Engineer: The site on this bacterial aldoketomutase combines exposed strand backbone, a hydrophobic patch and a cluster of mixed charges. How does a nanobody satisfy all three?

The target sequence is: MSMKAKRLLHTRLRISNLEESIKFFTQVLGMNVVRQTKSPRGSVLTFLRIAGSEEEIELCYYPESGKVDVPPDLIHLAFEVDNLEQFGIHSSKLGYPFSDGPTITSSGTKFAFIDGPDGYEIELIERKENDSI

The starting nanobody is: QVQLQESGGGLVQAGGSLRLSCAASGQTSSISAMGWFRQAPGKEREFVALIWLDVSTPYYADSVQGRFTISRDNAETTVYLQMNSLKPEDTAVYYCAALEWGRDVERDGFKYWGQGTQVTVSS

This is the structural model for those sequences.
């Protein structure tokens, strides 16, 4: 028996607008909605995954809990992309231009940020071919 | 309980179009998504398309992307599958299916199924 957590299963994000957030995570980041549930309080919970990853994002929509406004530098989620420049063109067409970067590190890794709905920061990382995980 | 009734199947020449309908009745508030599966003779049932009812978000199998369009009627719990540019390999029995709130589209099975409607695409 190990006294360690086994897996990170999901990250819950409270959100202000369910349709806007689903469009962002599905159309900009390419995630898929895999299930929806309702809590006893009436929260709408929407779970998304990326093919090849088991971790989920849980979008929590409960407007009675108030407006969501995530302060800068509180939290971000990082996603690997194949080509940062092409991703930036794609996300900009959808209304999500880079908010920071692109930046190239001395090791050749490229990264940039976009601001998702409610201020959730998303980091986009292109790893160089020979520097996996 | 939810009941599903398909309609709109038939015989069509390759390159043609058909529109399938699926009407849901009963406890329709219990379902979060509706979709279509198909089964050709001797093959396993395969996913075609689904739409998440609350947000009207569609998803498609790769084999039908760009040719098929799933949509819904806001006034009733009815979904449509517009099938364009049909090929002989699209020949199958098409089943409407519904997913309950809380169920995972990839890991759980669909609970509610229609009787199926035959689509035959002649060469």
């Amino acid at each position: 028996m190990s006294m360690k957590a086994k897996r990170l299963l999901h990250t819950r994000l409270r959100i202000s607008n369910l349709e806007e957030s689903i469009k962002f995570f599905t159309q900009v980041l390419g995630m898929n909605v895999v299930r929806q549930t309702k809590s006893p309080r009436g929260s709408v919970l929407t779970f998304l995954r990326i093919a090849g990853s088991e971790e989920e994002i849980e979008l929590c929509y409960y407007p009675e809990s108030g407006k969501v406004d995530v302060p800068p530098d509180l939290i971000h989620l990082a996603f690997e992309v194949d080509n940062l420049e092409q991703f930036g063109i794609h996300s900009s067409k959808l209304g999500y231009p880079f908010s920071d970067g692109p930046t190239i590190t001395s090791s050749g890794t490229k990264f940039a940020f976009i601001d998702g709905p409610d201020g959730y920061e998303i980091e986009l990382i292109e790893r160089k071919e020979n520097d996996s995980i | 309980q939810v009941q599903l009734q398909e309609s709109g199947g038939g015989l069509v020449q390759a390159g043609g179009s058909l529109r399938l309908s699926c009407a849901a009745s009963g406890q329709t508030s219990s379902i979060s998504a509706m979709g279509w599966f198909r089964q050709a003779p001797g093959k396993e049932r395969e996913f075609v398309a689904l739409i998440w009812l609350d947000v009207s978000t569609p998803y498609y199998a790769d084999s039908v992307q760009g040719r098929f369009t799933i949509s819904r009627d806001n006034a009733e719990t009815t979904v449509y599958l517009q099938m364009n540019s049909l090929k002989p390999e699209d020949t199958a029995v098409y089943y409407c299916a519904a997913l309950e709130w809380g169920r995972d589209v990839e890991r759980d099975g669909f609970k509610y199924w229609g009787q199926g409607t035959q689509v035959t695409v002649s060469s």

Analyst: Every structure and outcome here comes from computation, not measurement. Numbering is sequential along each chain, with no antibody scheme. The binder's CDR2 meets target Leu18 and Ile22, both helical, and the strand from Asn32 to Gln36. Its CDR3 pairs with that strand and approaches target Arg35, Arg49 and Glu56. Each variant is built on, and compared with, the best binder so far, the incumbent.

Engineer: What is your best estimate: does V55I strengthen, weaken or preserve binding?

Analyst: Strengthens, by this estimate, and it becomes the incumbent. Binder Val55 rests against target Leu18 and Ile22. Isoleucine keeps both and also reaches Val33, so its extra carbon probably fills the hydrophobic patch better.

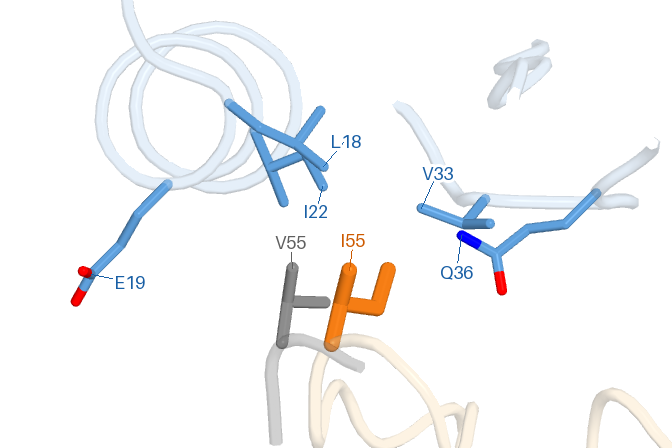
V55I, with the old side chain gray, the new one orange, and target residues including Leu18, Ile22 and Val33 blue. These views use one predicted model apiece and draw its polar contacts as dashes; the discussion ignores those that don't recur across predictions.

Engineer: How would you characterise the impact of D104Y on the bound state?

Analyst: It is predicted to be greatly destabilised. Binder Asp104 touches target Val34 and forms salt bridges with Arg35 and Arg49, despite the nearby negative Glu56. The variant cannot be placed reliably, so blaming the lost bridges is only an inference.

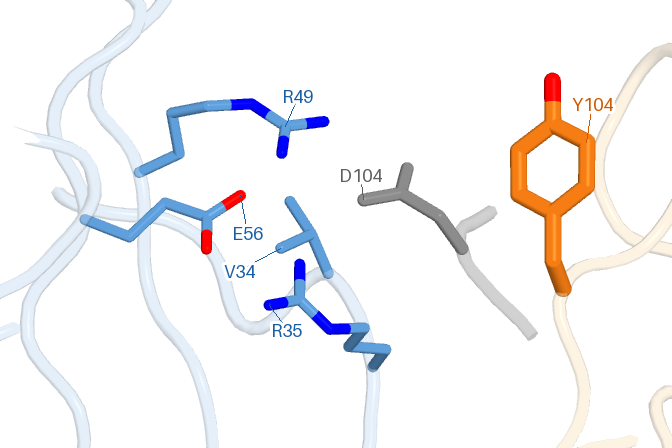
D104Y laid onto the earlier pose, near target Val34, Arg35, Arg49 and Glu56.

Engineer: Does R103Y reduce affinity for the target?

Analyst: No, predicted affinity seems steady, and the incumbent stays. Either side chain only grazes target Val34 and Arg35. Binder Tyr59 gains a contact with target Val33, to no evident benefit.

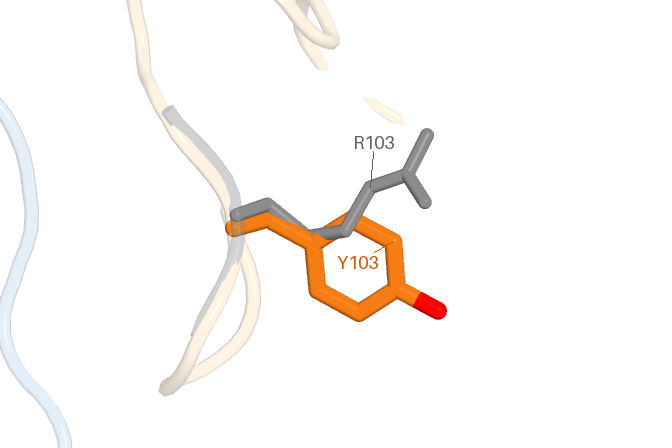
R103Y, with no target residue close enough to draw.

Engineer: Give a verdict on D104Q: tighter, looser or the same?

Analyst: Much looser, as modelled. Glutamine is polar but lacks the charge that pairs with target Arg35 and Arg49, which may explain the loss in this incumbent. No dependable bound structure emerges to confirm it.

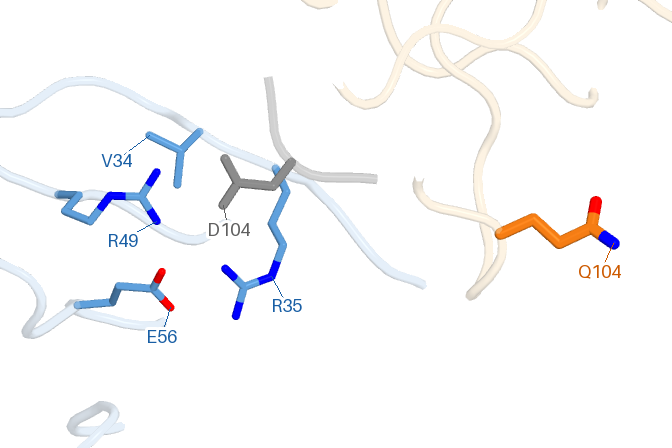
D104Q superimposed on the earlier pose, beside target Val34, Arg35, Arg49 and Glu56.

Engineer: Would you expect I55Y to strengthen, weaken or preserve binding?

Analyst: Weaken, by this estimate, so binder Ile55 stays. Tyrosine still meets target Leu18 and Ile22 but exchanges Val33 for Gln36. A compact aliphatic side chain seems to fit here better than a long ring with a polar tip.

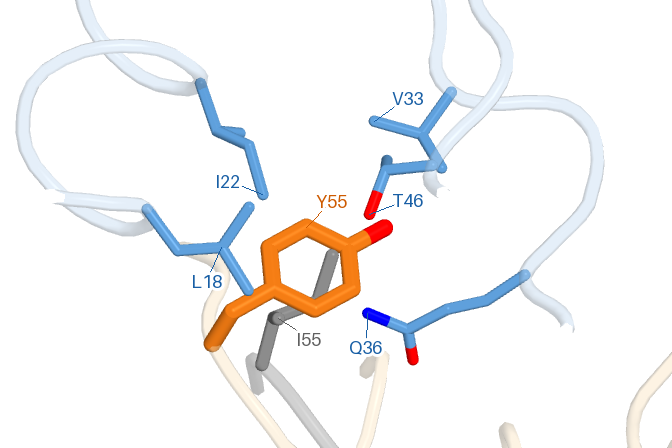
I55Y among target Leu18, Ile22, Val33, Gln36 and Thr46.

Engineer: What does D104E do to the bound state?

Analyst: It strongly destabilises it in the prediction. Glutamate keeps the contact with target Val34 and the bridge to Arg49, but loses Arg35 while remaining near Glu56. Binder Val105 also loses its packing against target Val34, and binder Arg107 its bridge to target Glu56. Negative charge alone is apparently insufficient, and the extra methylene may unsettle the loop.

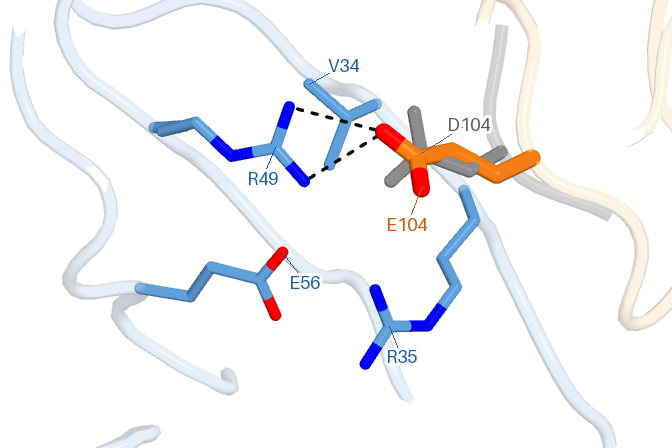
D104E with target Val34, Arg35, Arg49 and Glu56.

Engineer: Does R107P lower affinity?

Analyst: Yes, computed affinity seems to decrease. Binder Arg107 bridges to target Glu56 and lies against Arg49, although both Arg49 and Arg35 share its charge. Proline makes no lasting contact. Binder Glu106 also loses its bridge to target Arg49, and binder Ile55 its contact with target Val33. The missing side chain or proline's constrained backbone could be responsible.

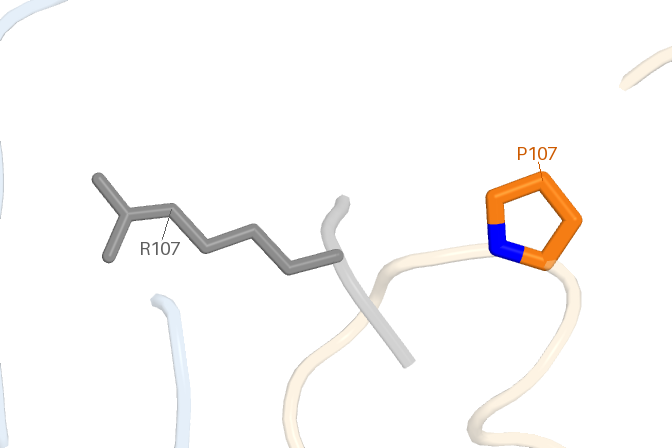
R107P, with the old binder laid onto the new pose and no target residue near enough to draw.

Engineer: Tighter, looser or the same for G102R?

Analyst: Far looser, by prediction. Binder Gly102 forms a backbone-to-backbone hydrogen bond with target Gln36, whereas the variant has no trustworthy placement. Such close pairing plausibly needs glycine's small size or flexibility.

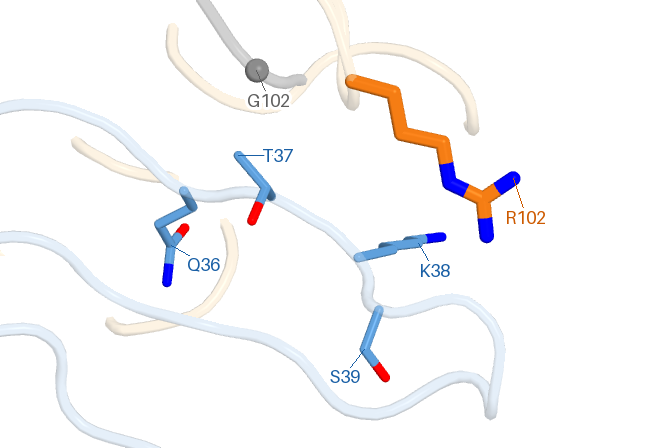
G102R laid onto the earlier pose, alongside target Gln36, Thr37, Lys38 and Ser39.

Engineer: Does D54T strengthen, weaken or preserve binding?

Analyst: Preserves it, by this estimate, and it is not carried forward. Binder Asp54 hardly reaches target Gln36 and Val44, while threonine hydrogen-bonds to Gln36. That gain may be offset at target Val33, which loses a backbone hydrogen bond from binder Trp52 and contact with binder Ile55.

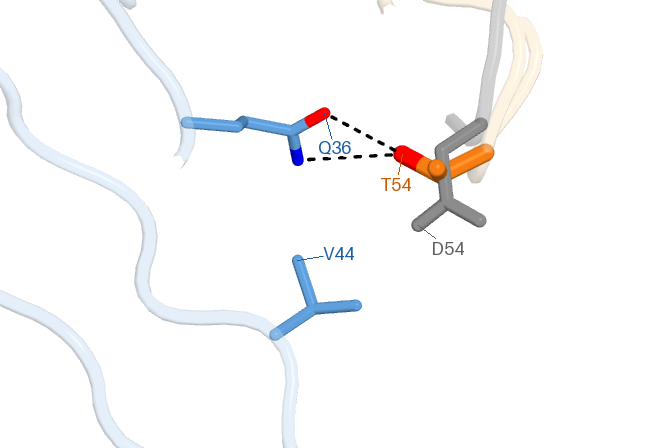
D54T beside target Gln36 and Val44.

Engineer: How does V105A affect the bound state?

Analyst: Its modelled stability is essentially unaltered, so the incumbent stands. Alanine keeps the backbone hydrogen bond with target Val34 but gives up packing there, which binder Glu106 picks up. Binder Arg107 loses both its bridge to target Glu56 and its unfavourable proximity to Arg35. The backbone seems to matter more than the side chain at binder position 105.

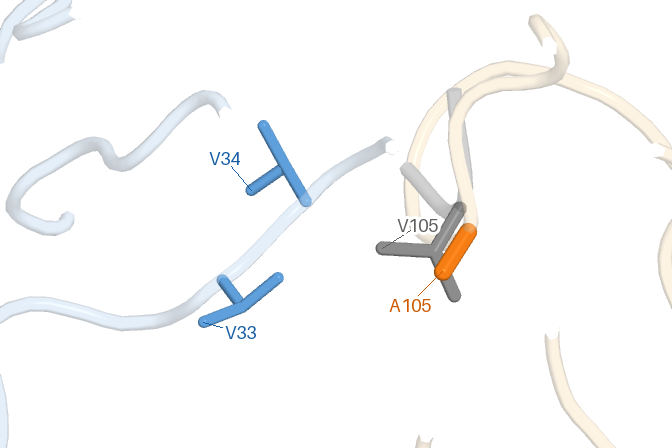
V105A next to target Val33 and Val34.

Engineer: Does D54Y reduce affinity?

Analyst: No, predicted affinity seems to increase, and this variant becomes the incumbent. Where aspartate scarcely touches anything, tyrosine lies against target Leu18 and Val44. Covering that nonpolar surface apparently outweighs losing the same Trp52 and Ile55 contacts with target Val33 that the binder loses with D54T.

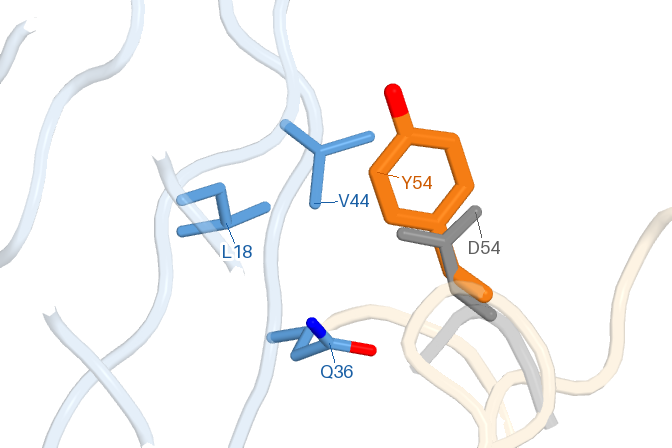
D54Y with target Leu18, Gln36 and Val44.

Engineer: Your verdict on Y59W?

Analyst: About the same predicted binding, so binder Tyr59 stays. Either ring sits against target Asn32. Binder Trp52 regains its hydrogen bond to the backbone of target Val33, without a clear advantage.

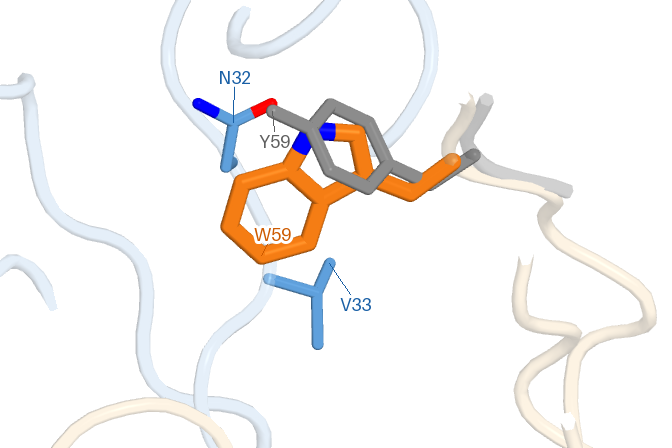
Y59W near target Asn32 and Val33.

Engineer: What is your estimate for D104L: stronger, weaker or preserved binding?

Analyst: Much weaker, by this estimate. Leucine touches target Arg35 but cannot replace aspartate's bridges to Arg35 and Arg49. Binder Glu106 and Arg107 also lose their bridges, to target Arg49 and Glu56 respectively. Although Arg107 moves away from Arg49's like charge, the polar network seems to unravel with little compensation.

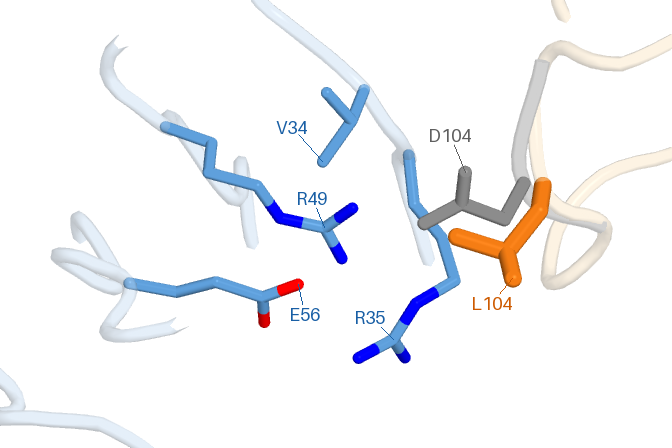
D104L among target Val34, Arg35, Arg49 and Glu56.

Engineer: How would you characterise the bound state with W101N?

Analyst: Destabilised, according to the prediction. Binder Trp101 spans target Gln36, Thr37, Lys38 and Val44, while asparagine reaches only Thr37. Binder Ser32 and Tyr54 gain contact with target Gln36, but apparently cannot replace the broad indole ring.

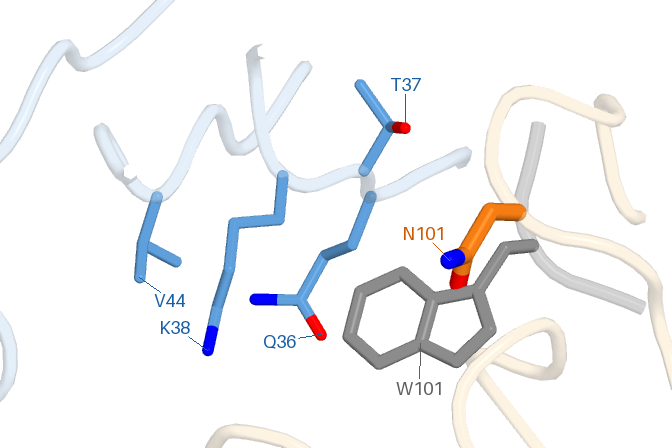
W101N beside target Gln36, Thr37, Lys38 and Val44.

Engineer: Does T57L cost affinity?

Analyst: No, modelled affinity seems to rise, and the substitution joins the incumbent. Binder Thr57 only brushes target Ile22, whereas leucine settles against Val33. The longer, nonpolar side chain probably extends coverage of the hydrophobic patch.

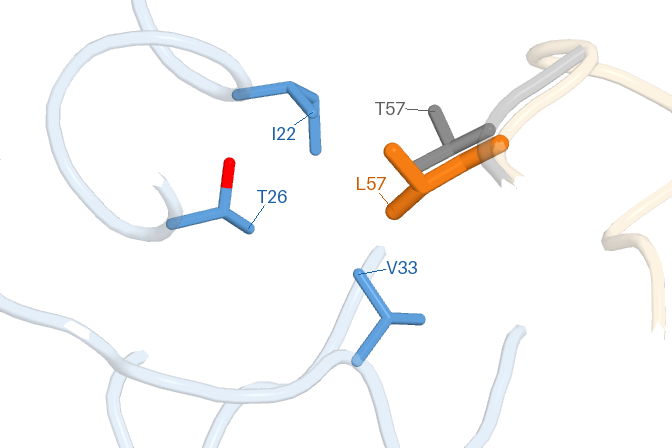
T57L with target Ile22, Thr26 and Val33.

Engineer: And D104Y on this incumbent: tighter, looser or the same?

Analyst: About the same, as computed, so binder Asp104 stays. Tyrosine gives up the salt bridges but lies against target Val34, Arg35 and Glu56, and hydrogen-bonds to Glu56. The backbone of binder Gly102 gains a hydrogen bond to target Arg35, and binder Arg107 escapes both target arginines, while binder Tyr59 loses its bond to the backbone of target Val33.

The same substitution is predicted to be very damaging without D54Y and T57L. Perhaps the improved CDR2 holds the binder in place while CDR3 finds other contacts, though neither substitution can be credited alone.

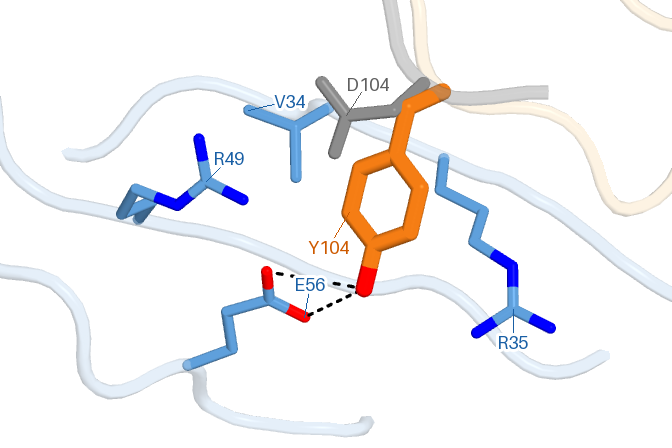
D104Y in the later incumbent, with target Val34, Arg35, Arg49 and Glu56.

Engineer: Which design is best overall?

Analyst: The one carrying V55I, D54Y and T57L, which is predicted to bind far better than the start, with a confidently modelled interface.

Its sequence is: QVQLQESGGGLVQAGGSLRLSCAASGQTSSISAMGWFRQAPGKEREFVALIWLYISLPYYADSVQGRFTISRDNAETTVYLQMNSLKPEDTAVYYCAALEWGRDVERDGFKYWGQGTQVTVSS

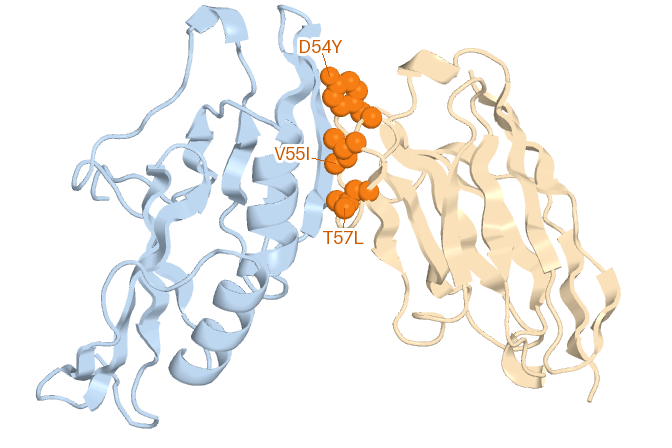
The final complex, with the target pale blue, the binder pale orange and the side chains that differ from the start as orange spheres.

Engineer: What does this target want from a binder?

Analyst: The predictions favor fitted hydrophobic side chains in CDR2: an aromatic at binder position 54 over target Leu18 and Val44, isoleucine at 55 against Leu18, and leucine at 57 against Val33. The binder's Trp52, Tyr59 and Trp101 lay rings along the target strand, while its Gly102 and Val105 pair with the backbone. Binder Asp104 and Glu106 complement the target arginines, and binder Arg107 pairs with target Glu56.

In the binder, they disfavor tyrosine at 55, shrinking Trp101 to asparagine, arginine at 102 and proline at 107. The substitutions at 59, 103 and 105 make little difference. Aspartate is the safest choice at 104, where even glutamate fares badly and tyrosine is tolerated only with the fully revised CDR2, so a verdict from one background may not hold in another.